Side-chain changes in a minibinder against a Rop-like protein

The target is a Rop-like protein from Bacteroidia.

Target sequence: MSTEDIATLEKEVNKLKFKAGQKASELHDLIEDRLLTDFEDIPAFAEAAYAACKQWSDKQKELKQIKGV

Starting binder sequence: SPVEEADIREIRRLMREILSLLEGVSEEEKRELMRRAERALEARDYQGALGVGFRADYLAEEEGLLSSPELAEKLDRFLDIAVERAMEAEAAAQ

Predicted structure:
Amino acid sequence: MSTEDIATLEKEVNKLKFKAGQKASELHDLIEDRLLTDFEDIPAFAEAAYAACKQWSDKQKELKQIKGV
Amino acid sequence: SPVEEADIREIRRLMREILSLLEGVSEEEKRELMRRAERALEARDYQGALGVGFRADYLAEEEGLLSSPELAEKLDRFLDIAVERAMEAEAAAQ
Repeated sequence: MSTEDIATLEKEVNKLKFKAGQKASELHDLIEDRLLTDFEDIPAFAEAAYAACKQWSDKQKELKQIKGV
Repeated sequence: SPVEEADIREIRRLMREILSLLEGVSEEEKRELMRRAERALEARDYQGALGVGFRADYLAEEEGLLSSPELAEKLDRFLDIAVERAMEAEAAAQ
């Protein structure tokens, strides 16, 4: 695994971190600002946040395996 | 700093180009995305700018446009610069 490959994975991990933060922010705004109007959307927003976190977690594990091997 | 101002100009330029390539997205949504990006960049809110970039990326995927090398490359570059700026801002706040 080259230094370029590690740097590419690190960039992707960081991108996924900020994407997860964005999904968390969207869920927060739904709950704080639109709860009684749009509560039916909570499961979908929570799933989006979970999916973004899962993508980050999987990529972080890939990065750790490459750097640890 | 001069480097940060150059990055902001580049991000702004890239967003205009990206939005011009988003076929199938209404002009009203493009204008709103641009307004959001401009407000975020004025405030040095790089997480906010990333949110616009992620939305544009989603719209490009939904419209089947990511096979275009030009659009995909501009999105990648936008996100790379904005992530680096967000990381720098986060580190400075520690």

However plausible they look, all structures and binding effects here are computed predictions, not measurements.

Is a candidate that changes binder phenylalanine 54 to glutamate better than the starting design, worse, or tied? Phe54, on helix 3, lies against target Lys15, Phe18 and Lys19.

Prediction: Far worse. No reliable binding arrangement emerges, and the starting sequence remains the working design. Although glutamate complements lysine in charge, it probably cannot replace a ring that covers target Phe18 and the hydrocarbon stems of the lysines.

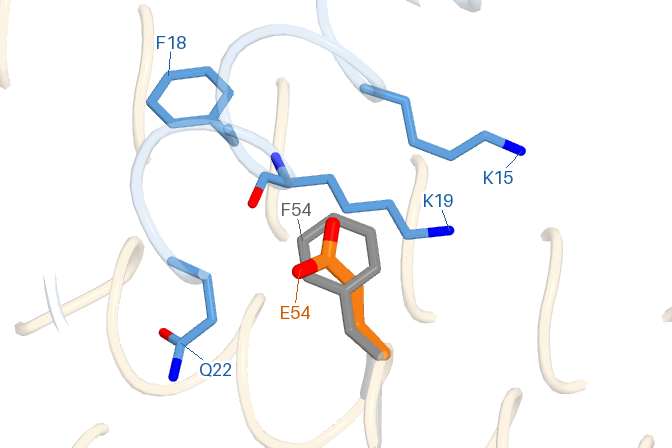
Phenylalanine 54 (gray) to glutamate (orange), overlaid on the earlier design's pose, with target Lys15, Phe18, Lys19 and Gln22 in blue. Each close-up shows one of several predicted models, with close polar atoms joined by dashes; the discussion ignores those that don't recur across predictions.

Does changing binder aspartate 80 to proline improve predicted binding? Asp80 sits in helix 4 and only grazes target Lys11.

Prediction: No, it makes binding much worse. The binder has no clear placement, and the change is dropped. With so little contact to lose, the likely cause is the backbone: proline lacks the amide hydrogen that a helix uses for hydrogen bonding, and may distort helix 4.

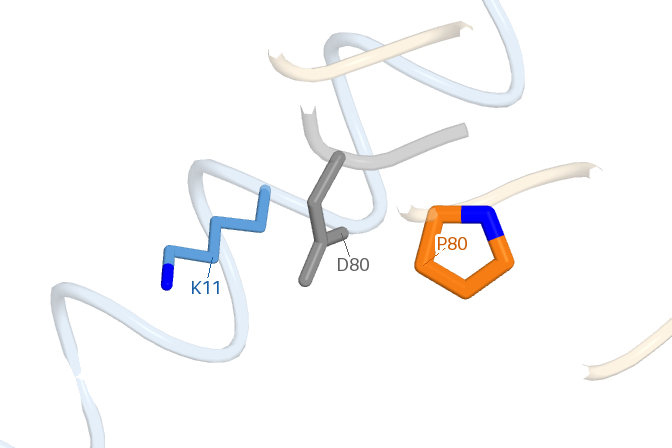
Aspartate 80 to proline, with target Lys11.

Say we change binder alanine 86 to leucine, where helix 4 meets target Phe18. Gain, loss, or no real change in binding?

Prediction: A large loss. The complex cannot be modelled with confidence, so Ala86 stays. Its methyl group probably lets the target's ring come close to the helix, in a space too tight for leucine.

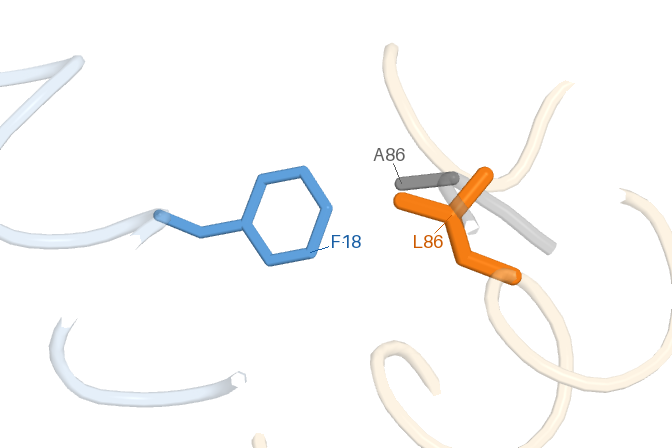
Alanine 86 to leucine, with target Phe18.

Better, worse or tie for changing binder leucine 79 to glutamine and methionine 87 to valine? Both are on helix 4, with Leu79 against target Lys15 and Met87 against target Asn14 and Phe18.

Prediction: Tie. Gln79 and Val87 touch the same target residues as their predecessors, which suggests that these positions allow some variety in size or polarity. Neither change is carried forward.

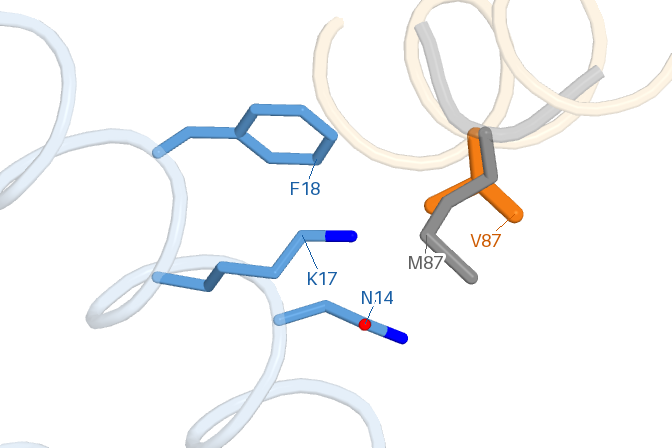
Methionine 87 to valine, with target Asn14, Lys17 and Phe18.

Is binding expected to improve on changing binder glutamine 47 to phenylalanine? Gln47, on helix 3, rests against target Phe18.

Prediction: No, it becomes far worse. No dependable complex results, and Gln47 is retained. Pairing aromatic rings can be favorable, but this spot may lack the room or the angle for a rigid ring in place of a flexible polar chain.

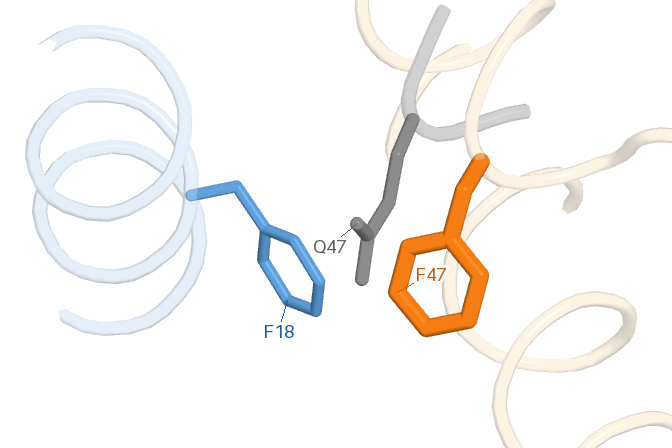
Glutamine 47 to phenylalanine, with target Phe18.

Suppose we change binder alanine 86 to leucine and methionine 87 to leucine. Both original residues contact target Phe18, and Met87 also meets target Asn14. Gain, loss, or no real change?

Prediction: Loss. The binder's placement is uncertain, and the pair is set aside. The setback is milder than with Leu86 alone, for reasons the contacts do not reveal, but crowding at position 86 remains the likely problem.

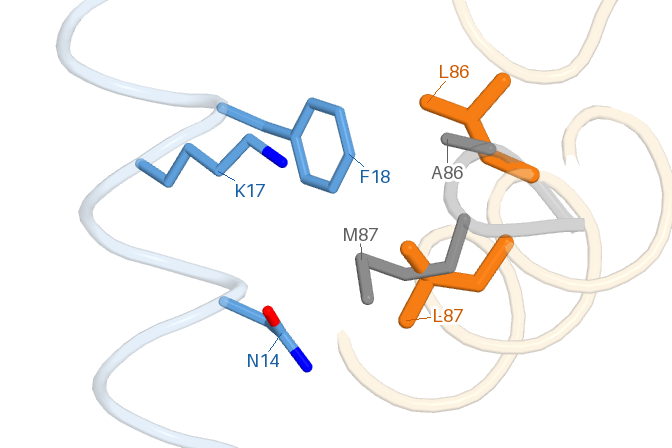
Alanine 86 to leucine and methionine 87 to leucine, with target Asn14, Lys17 and Phe18.

How does changing binder leucine 79 to glutamine and valine 83 to glutamate rate: better, worse or tie? Leu79 touches target Lys15, while Val83, a turn along helix 4, sits against target Asn14, Lys15 and Phe18.

Prediction: Far worse. The candidate finds no convincing fit and is dropped. Since Gln79 is tolerated alongside Val87, suspicion falls on Glu83, which may bury a charge beside the target's ring, though it is not tested alone.

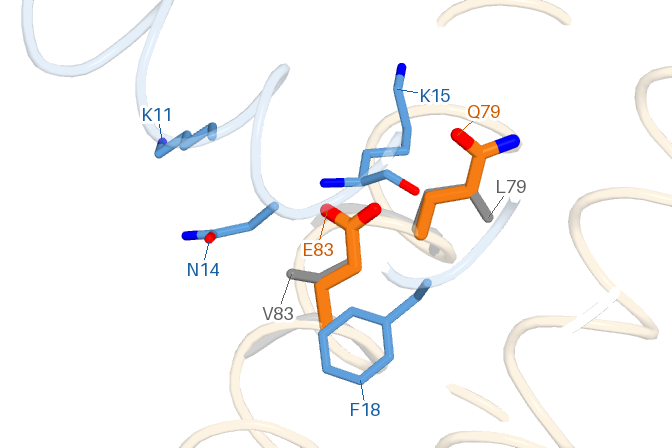
Valine 83 to glutamate and leucine 79 to glutamine, overlaid on the earlier pose, with target Lys11, Asn14, Lys15 and Phe18.

Does changing binder glutamine 47 to isoleucine improve predicted binding? The glutamine's contact is again with target Phe18.

Prediction: No, it makes binding worse. The bound arrangement is unresolved, and the working design stands. Together with the phenylalanine result, this suggests that hydrophobicity alone does not suit position 47, and that flexibility or a polar tip matters.

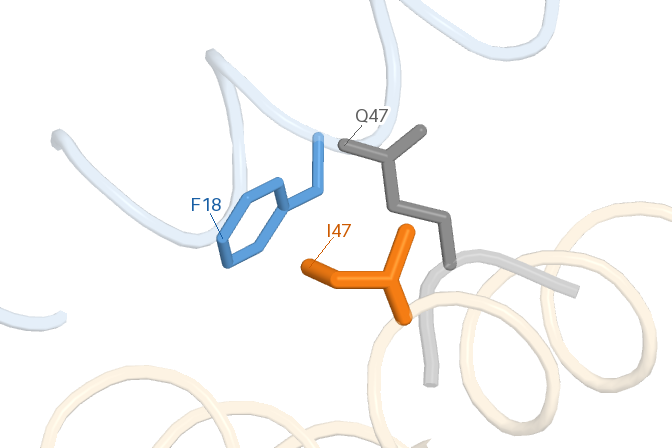
Glutamine 47 to isoleucine, with target Phe18.

Say we change binder aspartate 57 to glutamate. Asp57, on helix 3, has no consistent contact with the target. Gain, loss, or no real change?

Prediction: Gain. Glu57 forms a salt bridge with target Lys19, and binder Phe54 now also touches target Gln22. The charge is the same, so the extra methylene probably supplies the reach that aspartate lacks. This candidate becomes the working design.

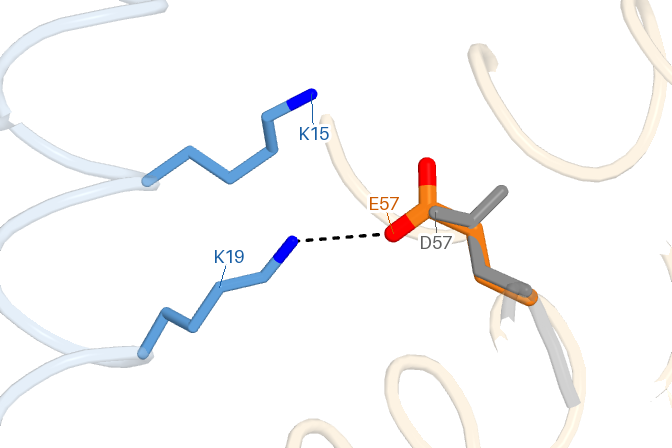
Aspartate 57 to glutamate, with target Lys15 and Lys19.

Better, worse or tie for changing binder phenylalanine 54 to asparagine? In the working design, the ring spans target Lys15, Phe18, Lys19 and Gln22.

Prediction: Far worse. No trustworthy placement is found, and Phe54 stays. Neutral asparagine fares badly just as glutamate does, pointing to the loss of a broad nonpolar surface as the shared cause.

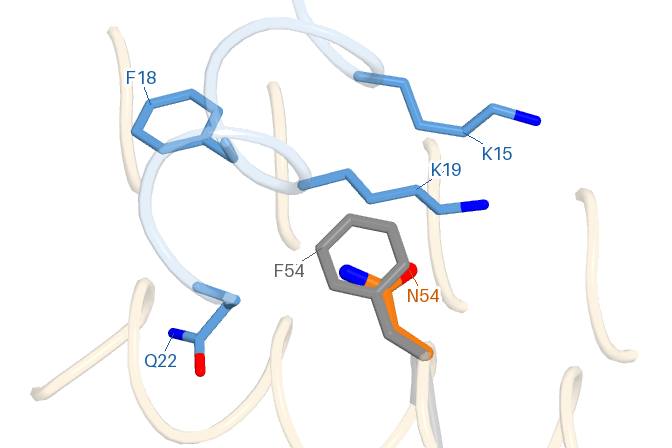
Phenylalanine 54 to asparagine, overlaid on the earlier pose, with target Lys15, Phe18, Lys19 and Gln22.

Does modelled binding improve on changing binder aspartate 80 to glutamate? Asp80 makes only glancing contact with target Lys11.

Prediction: No, it is roughly neutral. Glu80 does form a salt bridge with target Lys11, but that pairing may only just repay the cost of shedding water and holding flexible side chains still. The working design keeps Asp80.

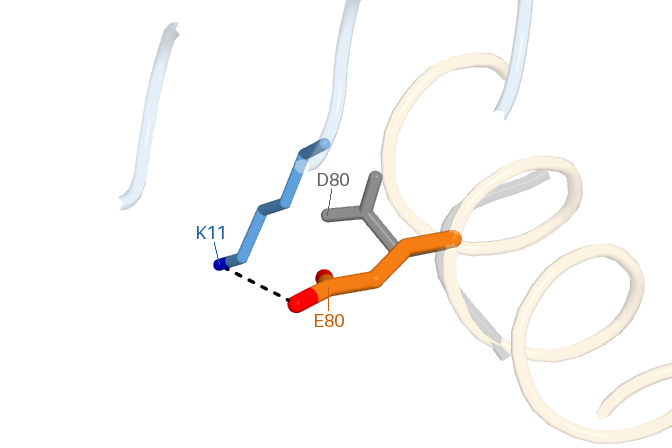
Aspartate 80 to glutamate, with target Lys11.

Suppose we change binder glycine 51 to alanine, at a point on helix 3 that just brushes target Gln22. Gain, loss, or no real change?

Prediction: No real change. The new methyl group settles against target Gln22, but so small a contact with a polar residue probably adds little. Gly51 is retained.

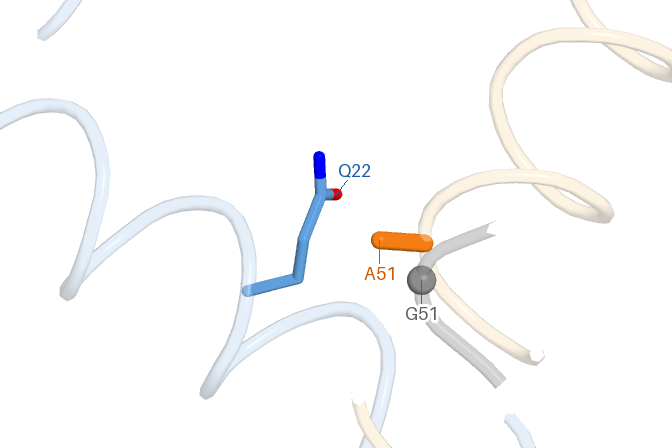
Glycine 51 to alanine, with target Gln22.

Is changing binder glutamine 47 to arginine and leucine 79 to phenylalanine better, worse or a tie? Gln47 currently touches target Phe18 and has a backbone hydrogen bond with target Gln22, while Leu79 lies against target Lys15.

Prediction: Better. Arg47 keeps the contact with target Phe18 but not the hydrogen bond, and Phe79 rests on target Lys15. Elsewhere, binder Glu57 switches its salt bridge from target Lys19 to Lys15, binder Asp80 comes against target Lys11, and binder Glu90 loses its salt bridge with target Lys17.

Arginine preserves a flexible chain with a polar end, and phenylalanine may offer the lysine a broader surface, but neither can be credited separately. Both join Glu57 in the working design.

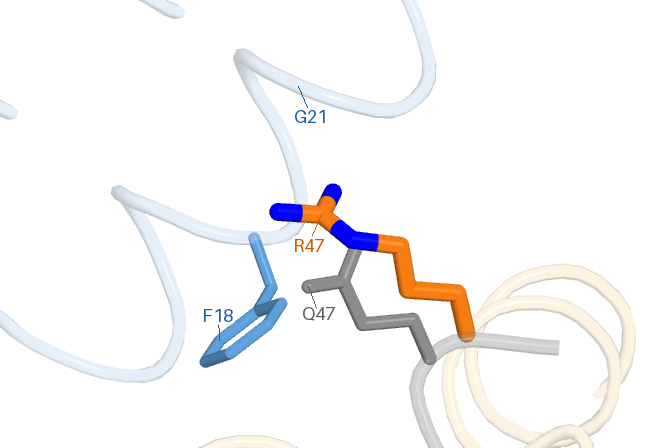
Glutamine 47 to arginine, with target Phe18 and Gly21.

Does changing binder leucine 50 to isoleucine and glutamate 57 to leucine improve predicted binding? On helix 3, Leu50 contacts target Phe18 and Glu57 pairs with target Lys15.

Prediction: No, it makes binding much worse. The candidate has no well-defined bound position and is discarded. Leu57 cannot form the salt bridge, and isoleucine's branch near the backbone may fit the target's ring poorly. Either or both could be responsible.

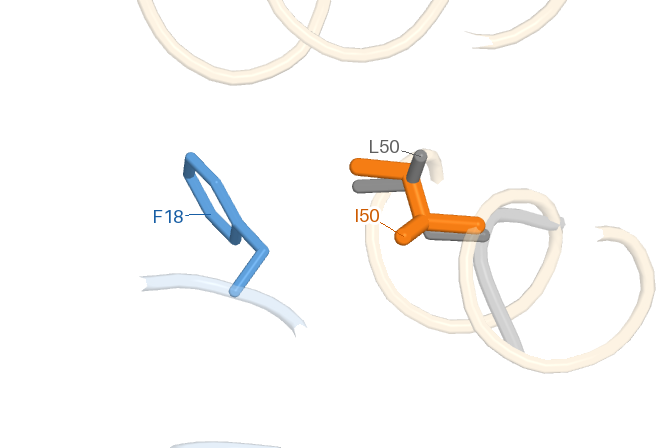
Leucine 50 to isoleucine, overlaid on the earlier pose, with target Phe18.

Say we change binder glycine 51 to tyrosine, where the glycine scarcely reaches target Gln22. Gain, loss, or no real change?

Prediction: No real change. Tyr51 lies against target Gln22, and binder Arg47 gains a backbone hydrogen bond with that same residue. With alanine and tyrosine both making little difference, position 51 appears to have spare room but little to gain from filling it. Gly51 stays.

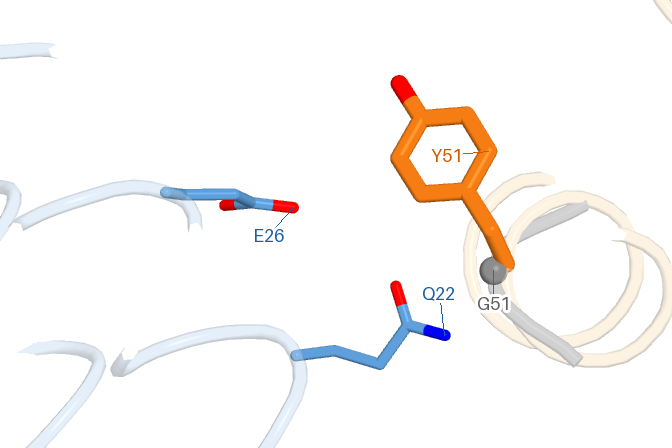
Glycine 51 to tyrosine, with target Gln22 and Glu26.

Better, worse or tie for changing binder glutamate 57 to tyrosine? Glu57 holds a salt bridge with target Lys15.

Prediction: Far worse. The model yields no credible complex, so Glu57 remains. Tyrosine has length without charge and aspartate has charge with less length, which suggests that this position needs both. The ring's bulk may also interfere.

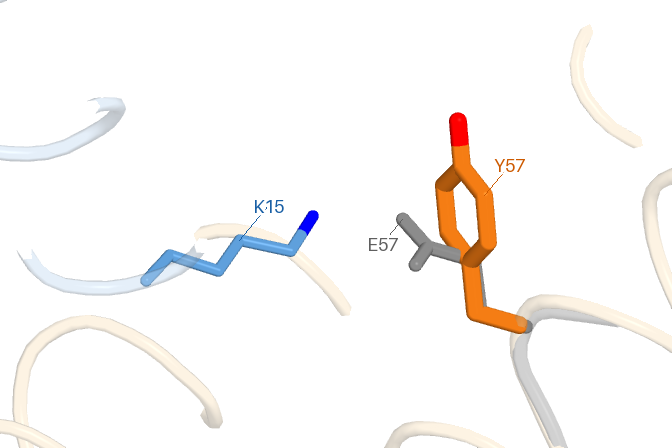
Glutamate 57 to tyrosine, overlaid on the earlier pose, with target Lys15.

Is binding expected to improve on changing binder leucine 50 to methionine and methionine 87 to glutamine? Both original residues lie against target Phe18, with Met87 also touching target Asn14.

Prediction: No, it becomes far worse. The binder cannot be placed reliably, and neither change is kept. A more flexible chain at 50 and a polar amide at 87 may loosen the nonpolar enclosure of the target's ring, though their separate effects are unknown.

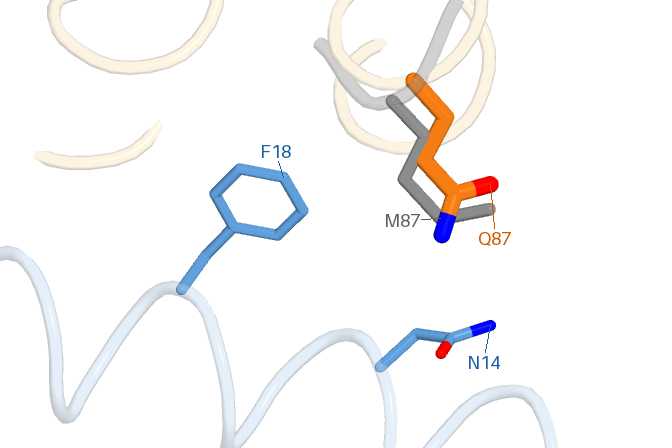
Methionine 87 to glutamine, overlaid on the earlier pose, with target Asn14 and Phe18.

Suppose we change binder tyrosine 58 to aspartate. Tyr58, on helix 3, makes no lasting contact with the target. Gain, loss, or no real change?

Prediction: Gain. Asp58 forms a salt bridge with target Lys23, while binder Asp80 loses its packing contact with target Lys11. The added negative charge probably helps by engaging another lysine along this positively charged face. Asp58 enters the working design.

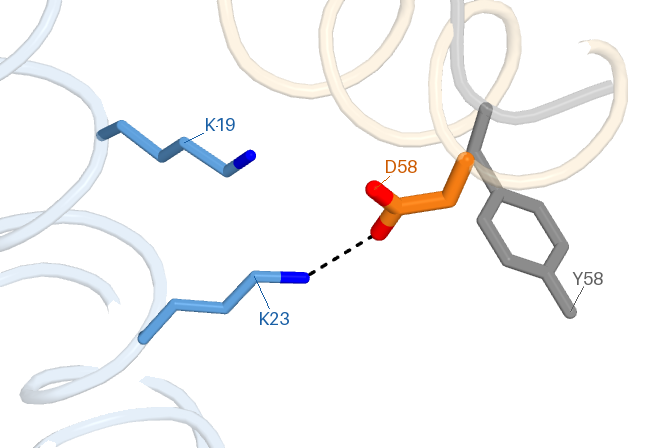
Tyrosine 58 to aspartate, with target Lys19 and Lys23.

How does changing binder serine 20 to glutamate rate: better, worse or tie? Ser20 is on helix 1 and has no regular partner on the target.

Prediction: Tie. Glu20 finds no partner either, and Ser20 is kept. Extra negative charge seems to offer little when no target lysine is within reach.

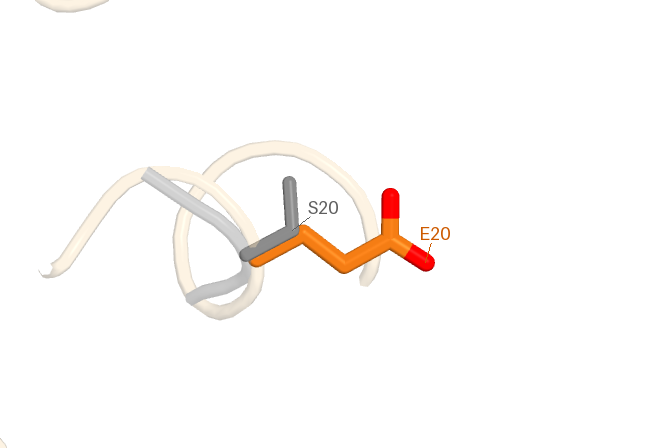
Serine 20 to glutamate, with no target residue close enough to be drawn.

The best design overall carries glutamine 47 to arginine, aspartate 57 to glutamate, tyrosine 58 to aspartate and leucine 79 to phenylalanine. Its predicted binding is far better than that of the start, and its interface is modelled with confidence.

Final binder sequence: SPVEEADIREIRRLMREILSLLEGVSEEEKRELMRRAERALEARDYRGALGVGFRAEDLAEEEGLLSSPELAEKLDRFFDIAVERAMEAEAAAQ

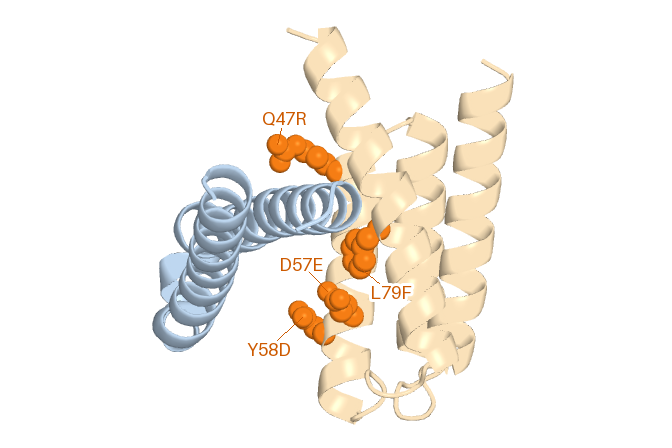
The whole final complex, with the target in pale blue, the binder in pale orange and the side chains that differ from the start as orange spheres.

What does this target want from a binder? The predictions favor a close, mostly nonpolar fit around target Phe18, supplied by binder Arg47, Leu50 and Phe54 on helix 3 and Val83, Ala86, Met87 and Glu90 on helix 4. The clearest preferences are for a broad ring at 54, a small side chain at 86 and a flexible polar one at 47. Paired changes suggest keeping 50, 83 and 87 nonpolar, and support Phe79 against target Lys15 in combination with Arg47.

Around that core, the predictions favor acidic side chains that reach the target's lysines: glutamate at 57 for Lys15 or Lys19, and aspartate at 58 for Lys23. Binder Asp80 pairs with target Lys11 in the final model, though lengthening it in an earlier candidate brings no clear benefit, nor does enlarging position 51 or adding a distant charge. The changes to avoid in the binder are glutamate or asparagine at 54, bulk at 86, hydrophobic replacements at 47, loss of the acid at 57, proline within helix 4 and, probably, a charge at 83.